The binder covers a patch of loops on a flavin reductase from Micromonosporaceae, where hydrophobic side chains lie among charged ones near the start of the chain. The sequence used may be just one domain of the protein, and the binder is an antibody Fv.

Target: MRDGGLRSNTATGPGGGVLIPRTDHLPARPSWDCLVCERSWPCANAREQLAVQYARFPSGLAIYMVSTMYDAVEDLTAQGAPTPADLYERFLAWIA

Starting design: VH: QVQLQQSGPRLVRPSQTLSLTCAISGDSVTAEGNYWSWIRQSPSRGLEWLGRTLYHERFLNDYAVSVKSRITVNPDTSRNQFTLQLNSVTPEDTALYYCARSVFGKFYFDIWGQGTLVTVSS VL: QSALTQPASVSGSPGQSITISCTGTSSNIGEYDHVSWYQQHPDKAPKVLLYEVSKRASGVSSRFSGSKSGNTASLTISGLQAEDQADYHCSSQSDEDPFVFGGGTKLTVL

Here is the predicted structure of the unmutated complex.
């Protein structure tokens, strides 16, 4: 099983530091199911952990999650499968 | 052949910590894609999944909602085993405890330990 | 109470077919196709029969079959044999936990 790993967010957060996304609930690739709870990633725990981390920089979370959604689309459509209908609800709708 | 061998005390007093160990032979507690679970069985609740550990670059844990405030699953790579700790036990924790293996994405347990009946009583 | 509901007991005669039901909710059996079934003989650990609703585990007889409709999964045992007398447990993935179980069904072969 290939590790989905979290991508570095290149956006600079408040105070000039680089904010690196952190959650113990990592996605497996190419399935994009959570390695820990086996629910679709981002799972409830991943969403909570990331939302807490980005509480003071919600636009950074949105940028990160759009980038991540693009990676998921690449994996989920790699064998000719159609683009999933739930991408906005899954990756973005829970942000603020 | 993969085998799971359980050990630990069979009697625990209320408010104490229940602690059980599952030794793995024929496989590694760090094997990629394997989950190492604790499950218990009682007449009133049947089978109940308690929690698991898995290795992916480091050990990660996943616990059942009903026990997550009291449970810890501790892997030990040097002894190739994993341990259940359940804190603040009550007589409702009396059960037959199993360790078991599952594989990522399969959602079933293919290897089980022999079972350990643990009684919680004063 | 178990997360999934099974009949406490079922019975059948040798050669007959029987079905054991496992009823959950939209948050487990209704939503997920990760339903498994286990056979447990007295004083033994459970042994997996089926996974993903209907797929047989290695070495399991084709007499065991499974299906799902709505919030209910079913295990069917055809051609009952004396050694099928055991407890049977269902399990499903759920929104909260990766495994929730039924209360078990005791099968008696008459």
């Amino acid at each position: 099983m290939r590790d989905g790993g979290l991508r570095s967010n290149t956006a600079t957060g408040p105070g000039g530091g680089v904010l690196i996304p952190r959650t113990d609930h990592l996605p497996a690739r190419p399935s994009w199911d959570c390695l820990v709870c086996e629910r679709s990633w981002p799972c409830a725990n991943a969403r909570e952990q990331l939302a807490v981390q980005y509480a003071r920089f919600p636009s950074g979370l949105a940028i990160y999650m759009v980038s991540t959604m693009y990676d998921a689309v690449e994996d989920l459509t790699a064998q000719g499968a159609p683009t999933p209908a739930d991408l906005y609800e899954r990756f973005l709708a829970w942000i603020a | 052949q993969v085998q799971l061998q359980q050990s630990g005390p069979r009697l625990v007093r209320p408010s104490q910590t229940l602690s059980l160990t599952c030794a793995i032979s024929g496989d590694s507690v760090t094997a990629e894609g394997n989950y190492w679970s604790w499950i218990r069985q009682s007449p009133s609740r049947g089978l109940e999944w308690l929690g698991r550990t898995l290795y992916h670059e480091r050990f990660l844990n996943d616990y059942a909602v009903s026990v997550k405030s009291r449970i810890t699953v501790n892997p030990d790579t040097s002894r190739n085993q994993f341990t259940l700790q359940l804190n603040s036990v009550t007589p409702e924790d009396t059960a037959l405890y199993y360790c078991a293996r599952s594989v990522f994405g399969k959602f079933y347990f293919d290897i089980w330990g022999q079972g350990t009946l643990v009684t919680v009583s004063s | 109470q178990s997360a999934l509901t099974q009949p406490a007991s079922v019975s059948g005669s040798p050669g007959q077919s029987i079905t054991i039901s496992c009823t959950g909710t939209s948050s487990n059996i209704g939503e997920y196709d990760h339903v498994s079934w286990y056979q447990q003989h007295p004083d033994k650990a459970p042994k997996v029969l089926l996974y993903e609703v209907s797929k047989r585990a290695s070495g399991v007889s084709s007499r065991f079959s499974g299906s799902k409709s709505g919030n209910t999964a079913s295990l069917t045992i055809s051609g009952l044999q004396a050694e099928d007398q055991a407890d049977y447990h269902c399990s499903s993935q759920s929104d909260e936990d990766p495994f929730v179980f039924g209360g078990g069904t005791k099968l008696t072969v008459l």

All structures and binding effects here are computed predictions, not measurements. Numbering runs sequentially along each chain and follows no antibody scheme.

At the start, target E38 forms a salt bridge with heavy-chain R52 and lies against heavy-chain Y35, F104 and F107. Heavy-chain F104 also covers target M1, A28 and L35. In CDR-H2, heavy-chain H56 hydrogen-bonds to target D3, and heavy-chain R58 pairs with target D24, while CDR-L3 reaches target E38 and R39. Each mutant is built on, and compared with, the best design so far, called the incumbent.

The first mutant, heavy-chain F107S + light-chain Q93Y, is predicted to weaken binding. In the incumbent, the CDR-H3 phenylalanine rests on target E38, and the CDR-L3 glutamine hydrogen-bonds to that residue's backbone. The mutant cannot be placed reliably on the target, so there are no new contacts to interpret. The starting design stays.

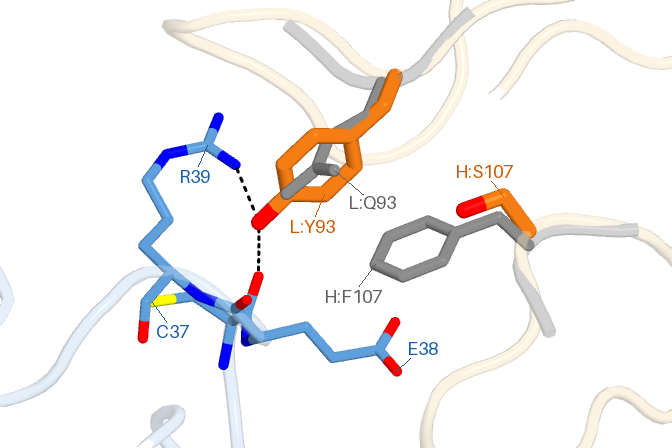
Light-chain Q93Y + heavy-chain F107S near target C37, E38 and R39, with old side chains gray, new ones orange and target residues blue. Here and below, any dashes link polar atoms that lie close in one sampled model; the discussion ignores those that don't recur across predictions.

Light-chain Q93R is expected to enhance affinity. Arginine keeps the hydrogen bond to the backbone of target E38 and adds a salt bridge with target D33. Its length and positive charge probably let it serve both partners. Elsewhere, heavy-chain L54 settles against target V36, and heavy-chain Y35 loses its packing with target E38. This mutant becomes the incumbent.

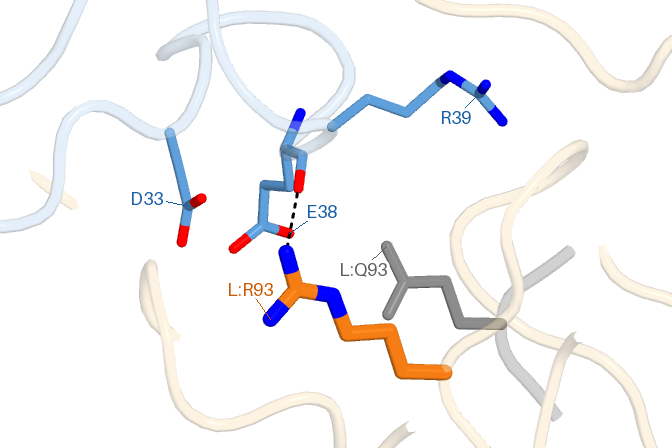
Light-chain Q93R with target D33, E38 and R39.

Heavy-chain L54M + light-chain E31R is superior by the score. In CDR-H2, the flexible methionine lies against target L35, where leucine met target V36. The CDR-L1 position makes no lasting contact as either glutamate or arginine, and the backbone of light-chain D95 loses its hydrogen bond to target R39. These contacts do not readily explain the gain. Both changes are carried forward.

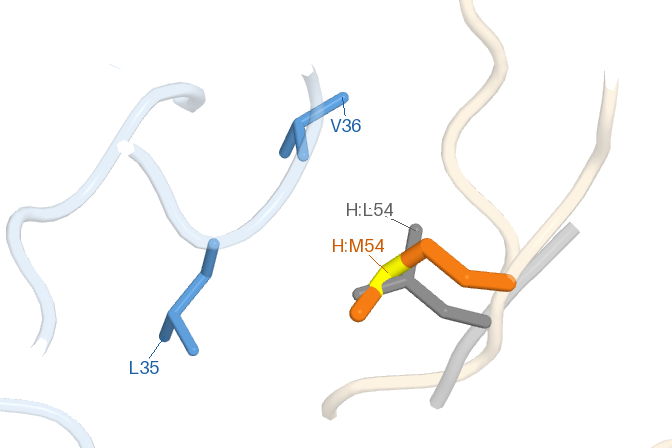
Heavy-chain L54M beside target L35 and V36.

Heavy-chain M54V + F104V is predicted to weaken binding greatly. The phenylalanine spreads across target M1, A28, L35 and E38, of which valine reaches only M1. The valine at heavy-chain 54 gives up target L35 and only grazes target V36. Heavy-chain Y35 picks up contacts, but the small branched side chains probably leave too much nonpolar surface uncovered. Neither change is kept.

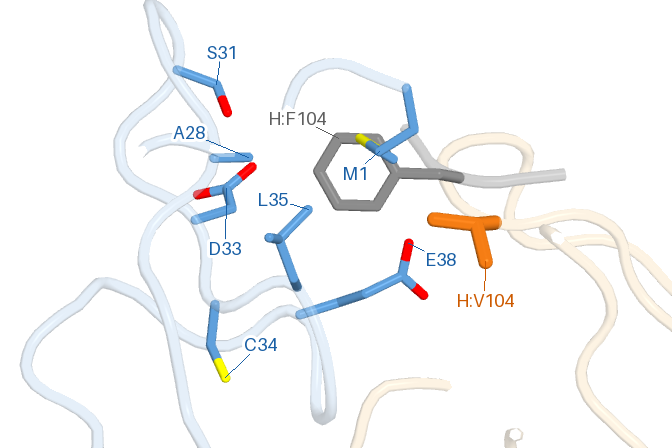
Heavy-chain F104V among target residues including M1, A28, L35 and E38.

With heavy-chain Y35R + light-chain R31E, the design is inferior by the score, and the incumbent stands. The CDR-H1 tyrosine hydrogen-bonds to the backbone of target L35; arginine does so too and also reaches the backbone of target V36. An added hydrogen bond therefore guarantees nothing. The cost could lie in losing the aromatic ring or in restoring the light-chain glutamate, although that position still has no stable target contact.

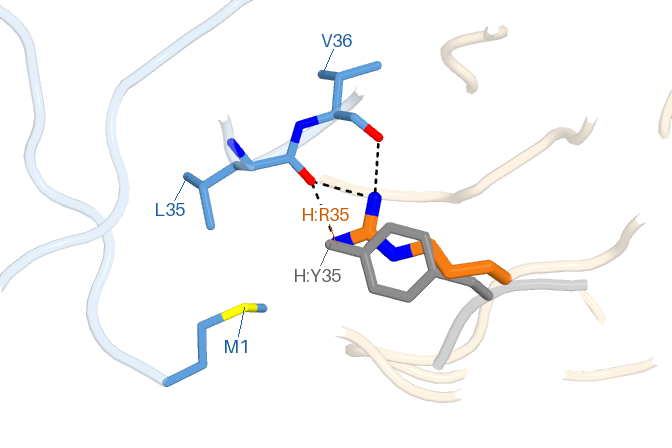
Heavy-chain Y35R with target M1, L35 and V36.

Heavy-chain M54L, a reversion, is about level by the score, so methionine stays. Packing moves from target L35 back to V36, which heavy-chain D62 now touches as well. Either hydrophobic side chain seems adequate. By inference, the earlier gain owes more to light-chain E31R, perhaps through longer-range attraction to the target's acidic residues.

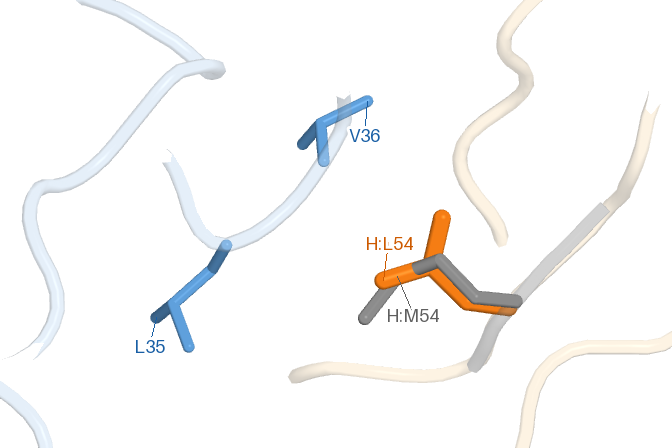
Heavy-chain M54L beside target L35 and V36.

Light-chain R93E + D95E is expected to reduce affinity sharply and is dropped. Glutamate at light-chain 93 abandons target D33 and the E38 backbone, pairing with target R39 instead. Light-chain 95, previously just brushing target R39, now bonds to it through the backbone, as do light-chain S94 and D97. However, heavy-chain D62 and light-chain D97 lose the salt bridges they make with that arginine in the incumbent. The new acid appears to compete for a partner that is already served.

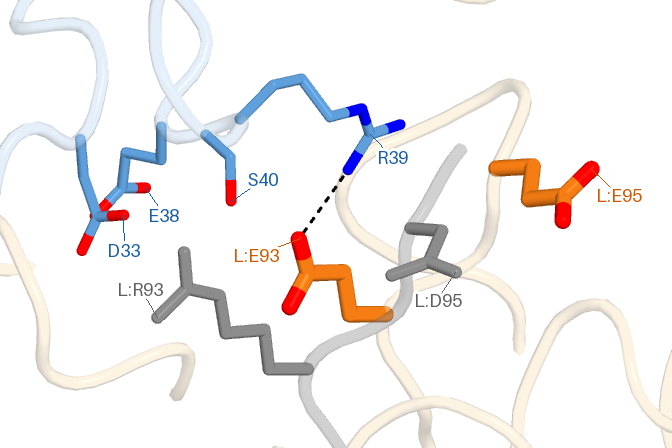
Light-chain R93E + D95E with target D33, E38, R39 and S40.

Heavy-chain F107P + light-chain Y32V is far inferior by the score. Proline loses the phenylalanine's packing against target E38, and valine loses the tyrosine's faint touch on target S40. Proline also restricts the backbone and may distort CDR-H3. New contacts elsewhere with target M1 and R39 apparently cannot compensate, and both aromatic residues stay.

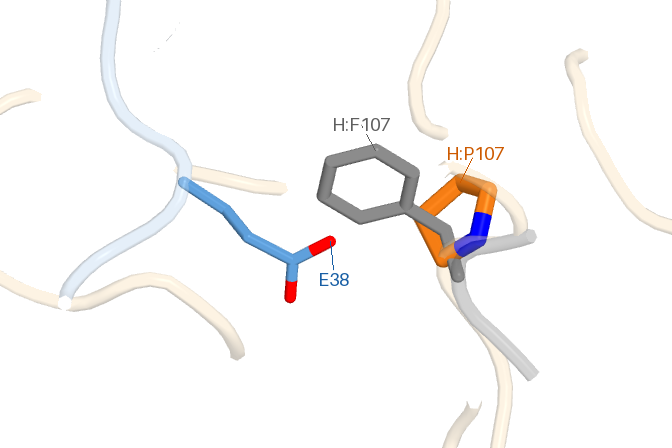
Heavy-chain F107P next to target E38.

Heavy-chain R52K + light-chain R93G is predicted to weaken binding. Lysine retains the salt bridge with target E38 and the hydrogen bond to the V36 backbone, but loses arginine's bond to the target C37 backbone and its packing against E38. Glycine, having no side chain, forfeits the links to target D33 and E38. The bridge from light-chain D97 to target R39 also disappears. Either change could contribute, and the pair is set aside.

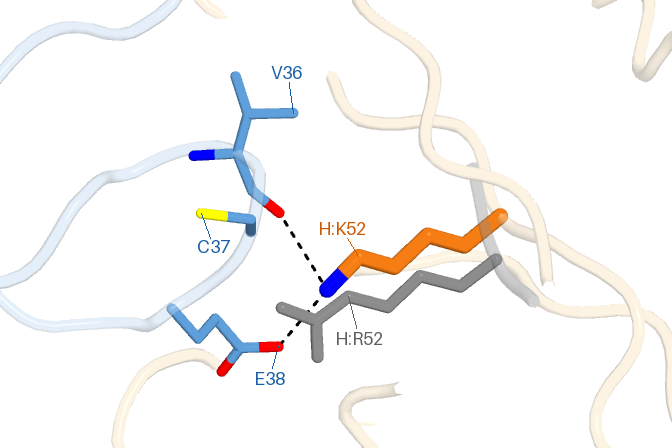
Heavy-chain R52K with target V36, C37 and E38.

Light-chain R93S, made alone, is expected to reduce affinity. Serine is polar but seems too short to reach target D33 or the E38 backbone. Target R39 also loses its salt bridges with heavy-chain D62 and light-chain D97, suggesting that light-chain R93 helps organize the neighboring charge pairs. The arginine is retained.

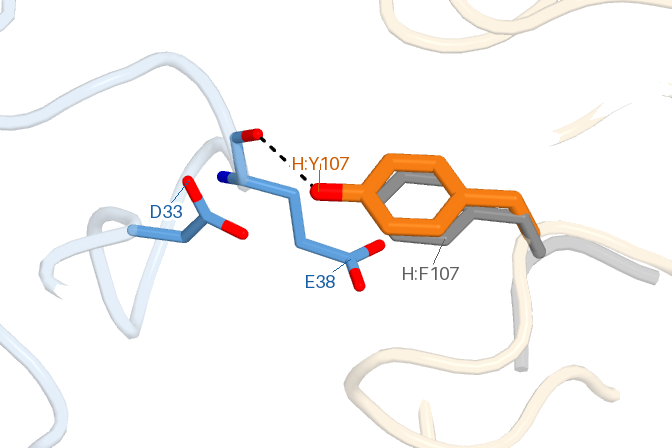
Light-chain F107Y is not shown here.



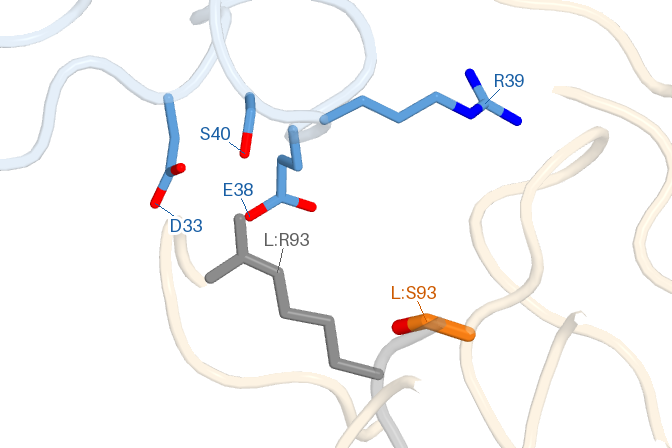
Light-chain R93S with target D33, E38, R39 and S40.

Heavy-chain F107S, this time alone, is inferior by the score. Serine makes no lasting target contact, and nothing else at the interface shifts. This isolates the phenylalanine's contribution, most likely its packing against target E38: even a charged residue has methylene groups on which a ring can rest. The incumbent is unchanged.

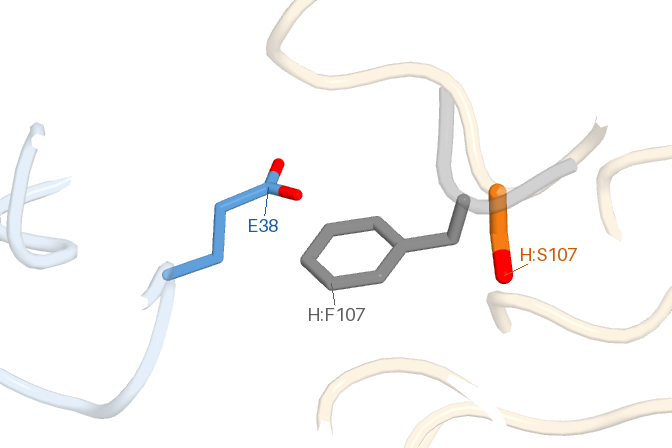
Heavy-chain F107S next to target E38.

For light-chain Y32T + D95Q, the prediction is much weaker binding, and neither change is adopted. Threonine loses a marginal contact with target S40, while the glutamine residue turns a faint touch on target R39 into a hydrogen bond from its own backbone. Heavy-chain E32 gains packing against target M1. The contacts do not account for so large a loss.

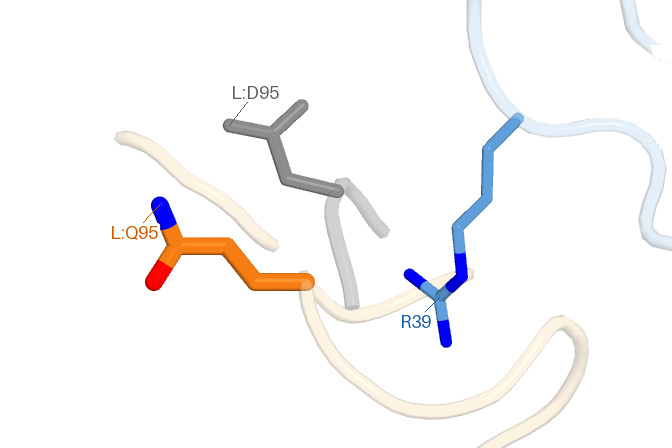
Light-chain D95Q beside target R39.

Heavy-chain R52K + K106Q is expected to enhance affinity greatly. Lysine keeps the salt bridge with target E38 and the bond to the C37 backbone, gives up the bond to target V36, and lies against C37 instead of E38. Heavy-chain Y35 now rests on target E38 and heavy-chain F104 extends to target D33, while light-chain R93 releases the target E38 backbone. Heavy-chain 106 has no stable target contact before or after. The slimmer lysine may let the rings settle closer, or glutamine may alter CDR-H3 indirectly; neither change is tested alone. Both enter the incumbent.

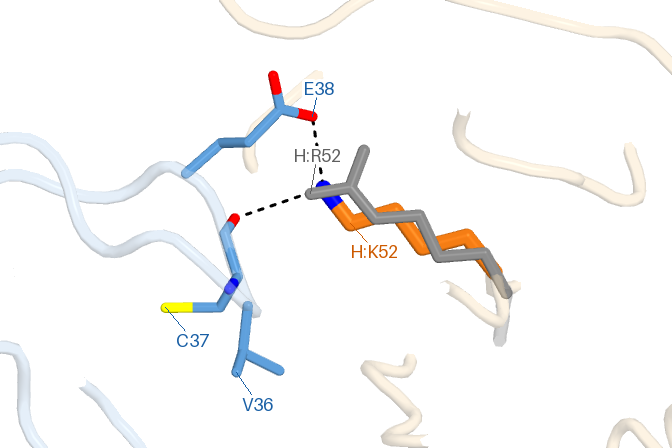
Heavy-chain R52K beside target V36, C37 and E38.

Heavy-chain E32D + R58F is predicted to weaken binding. Either acid at heavy-chain 32 merely skims target M1, whereas phenylalanine replaces the salt bridge to target D24 with a glancing contact. Nearby, heavy-chain M54 and H56 lose their packing against target L35, and the histidine loses its hydrogen bond to target D3. A loosened CDR-H2 is a plausible cause. The mutant is discarded.

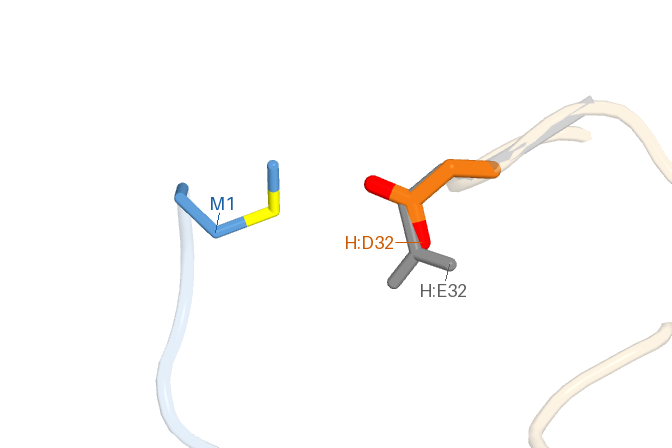
Heavy-chain E32D near target M1.

Heavy-chain Y35D is far inferior by the score. The hydrogen bond to the target L35 backbone and the packing against target E38 both vanish, and a negative charge now sits close to that glutamate. Heavy-chain K52 also shifts from target C37 to V36. Charge repulsion probably compounds the loss of the ring, so tyrosine remains.

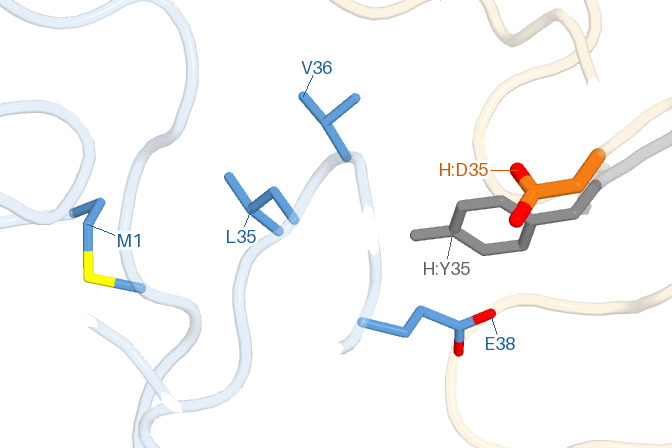
Heavy-chain Y35D with target M1, L35, V36 and E38.

Heavy-chain E32W + K52N is expected to reduce affinity and is not kept. Where glutamate hardly reached target M1, tryptophan covers target M1 and D3 and hydrogen-bonds to D3, though heavy-chain H56 loses its own bond there. The short, neutral asparagine surrenders the contacts with target C37 and the salt bridge with E38. That central loss likely outweighs the additions.

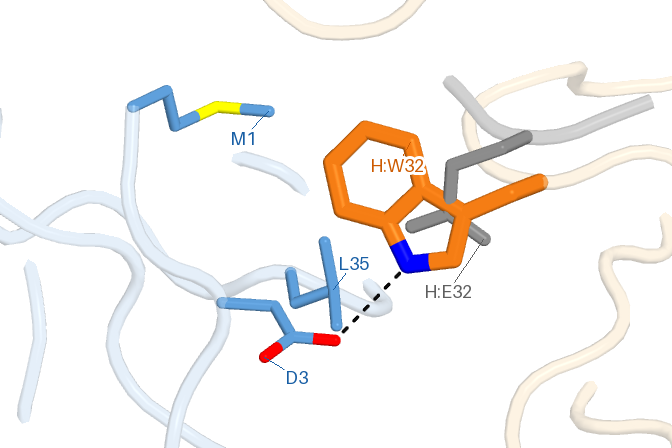
Heavy-chain E32W with target M1, D3 and L35.

The best design overall carries heavy-chain R52K + L54M + K106Q and light-chain E31R + Q93R. It is far superior to the start by the score, and its interface is modelled with confidence.

Final design: VH: QVQLQQSGPRLVRPSQTLSLTCAISGDSVTAEGNYWSWIRQSPSRGLEWLGKTMYHERFLNDYAVSVKSRITVNPDTSRNQFTLQLNSVTPEDTALYYCARSVFGQFYFDIWGQGTLVTVSS VL: QSALTQPASVSGSPGQSITISCTGTSSNIGRYDHVSWYQQHPDKAPKVLLYEVSKRASGVSSRFSGSKSGNTASLTISGLQAEDQADYHCSSRSDEDPFVFGGGTKLTVL

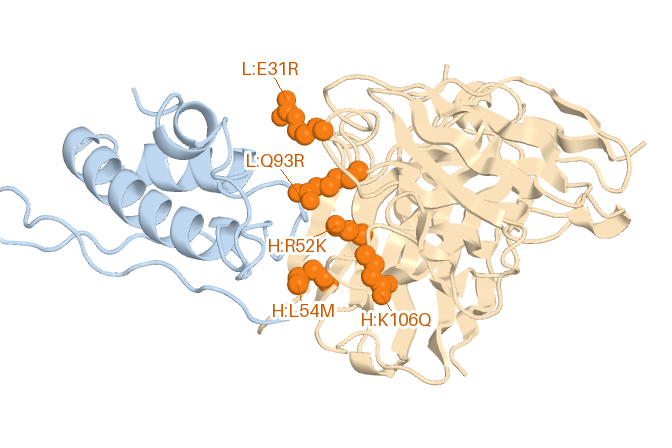
The whole final complex, with the target pale blue, the binder pale orange and side chains that differ from the start as orange spheres.

The predictions favor long, positive side chains facing the target's acids: light-chain R93 at target D33, heavy-chain K52 at target E38 and heavy-chain R58 at target D24. The evidence is most direct for light-chain R93, while the lysine is favored in the company of heavy-chain Q106. Target R39 is already served by heavy-chain D62 and light-chain D97.

They also favor aromatic rings around target E38, supplied by heavy-chain Y35, F104 and F107, and a sizeable hydrophobic residue, methionine or leucine, at heavy-chain 54 beside target L35 and V36. They argue against acids at heavy-chain 35 or light-chain 93, against shrinking the aromatic side chains, and against trading an established salt bridge for extra contacts elsewhere.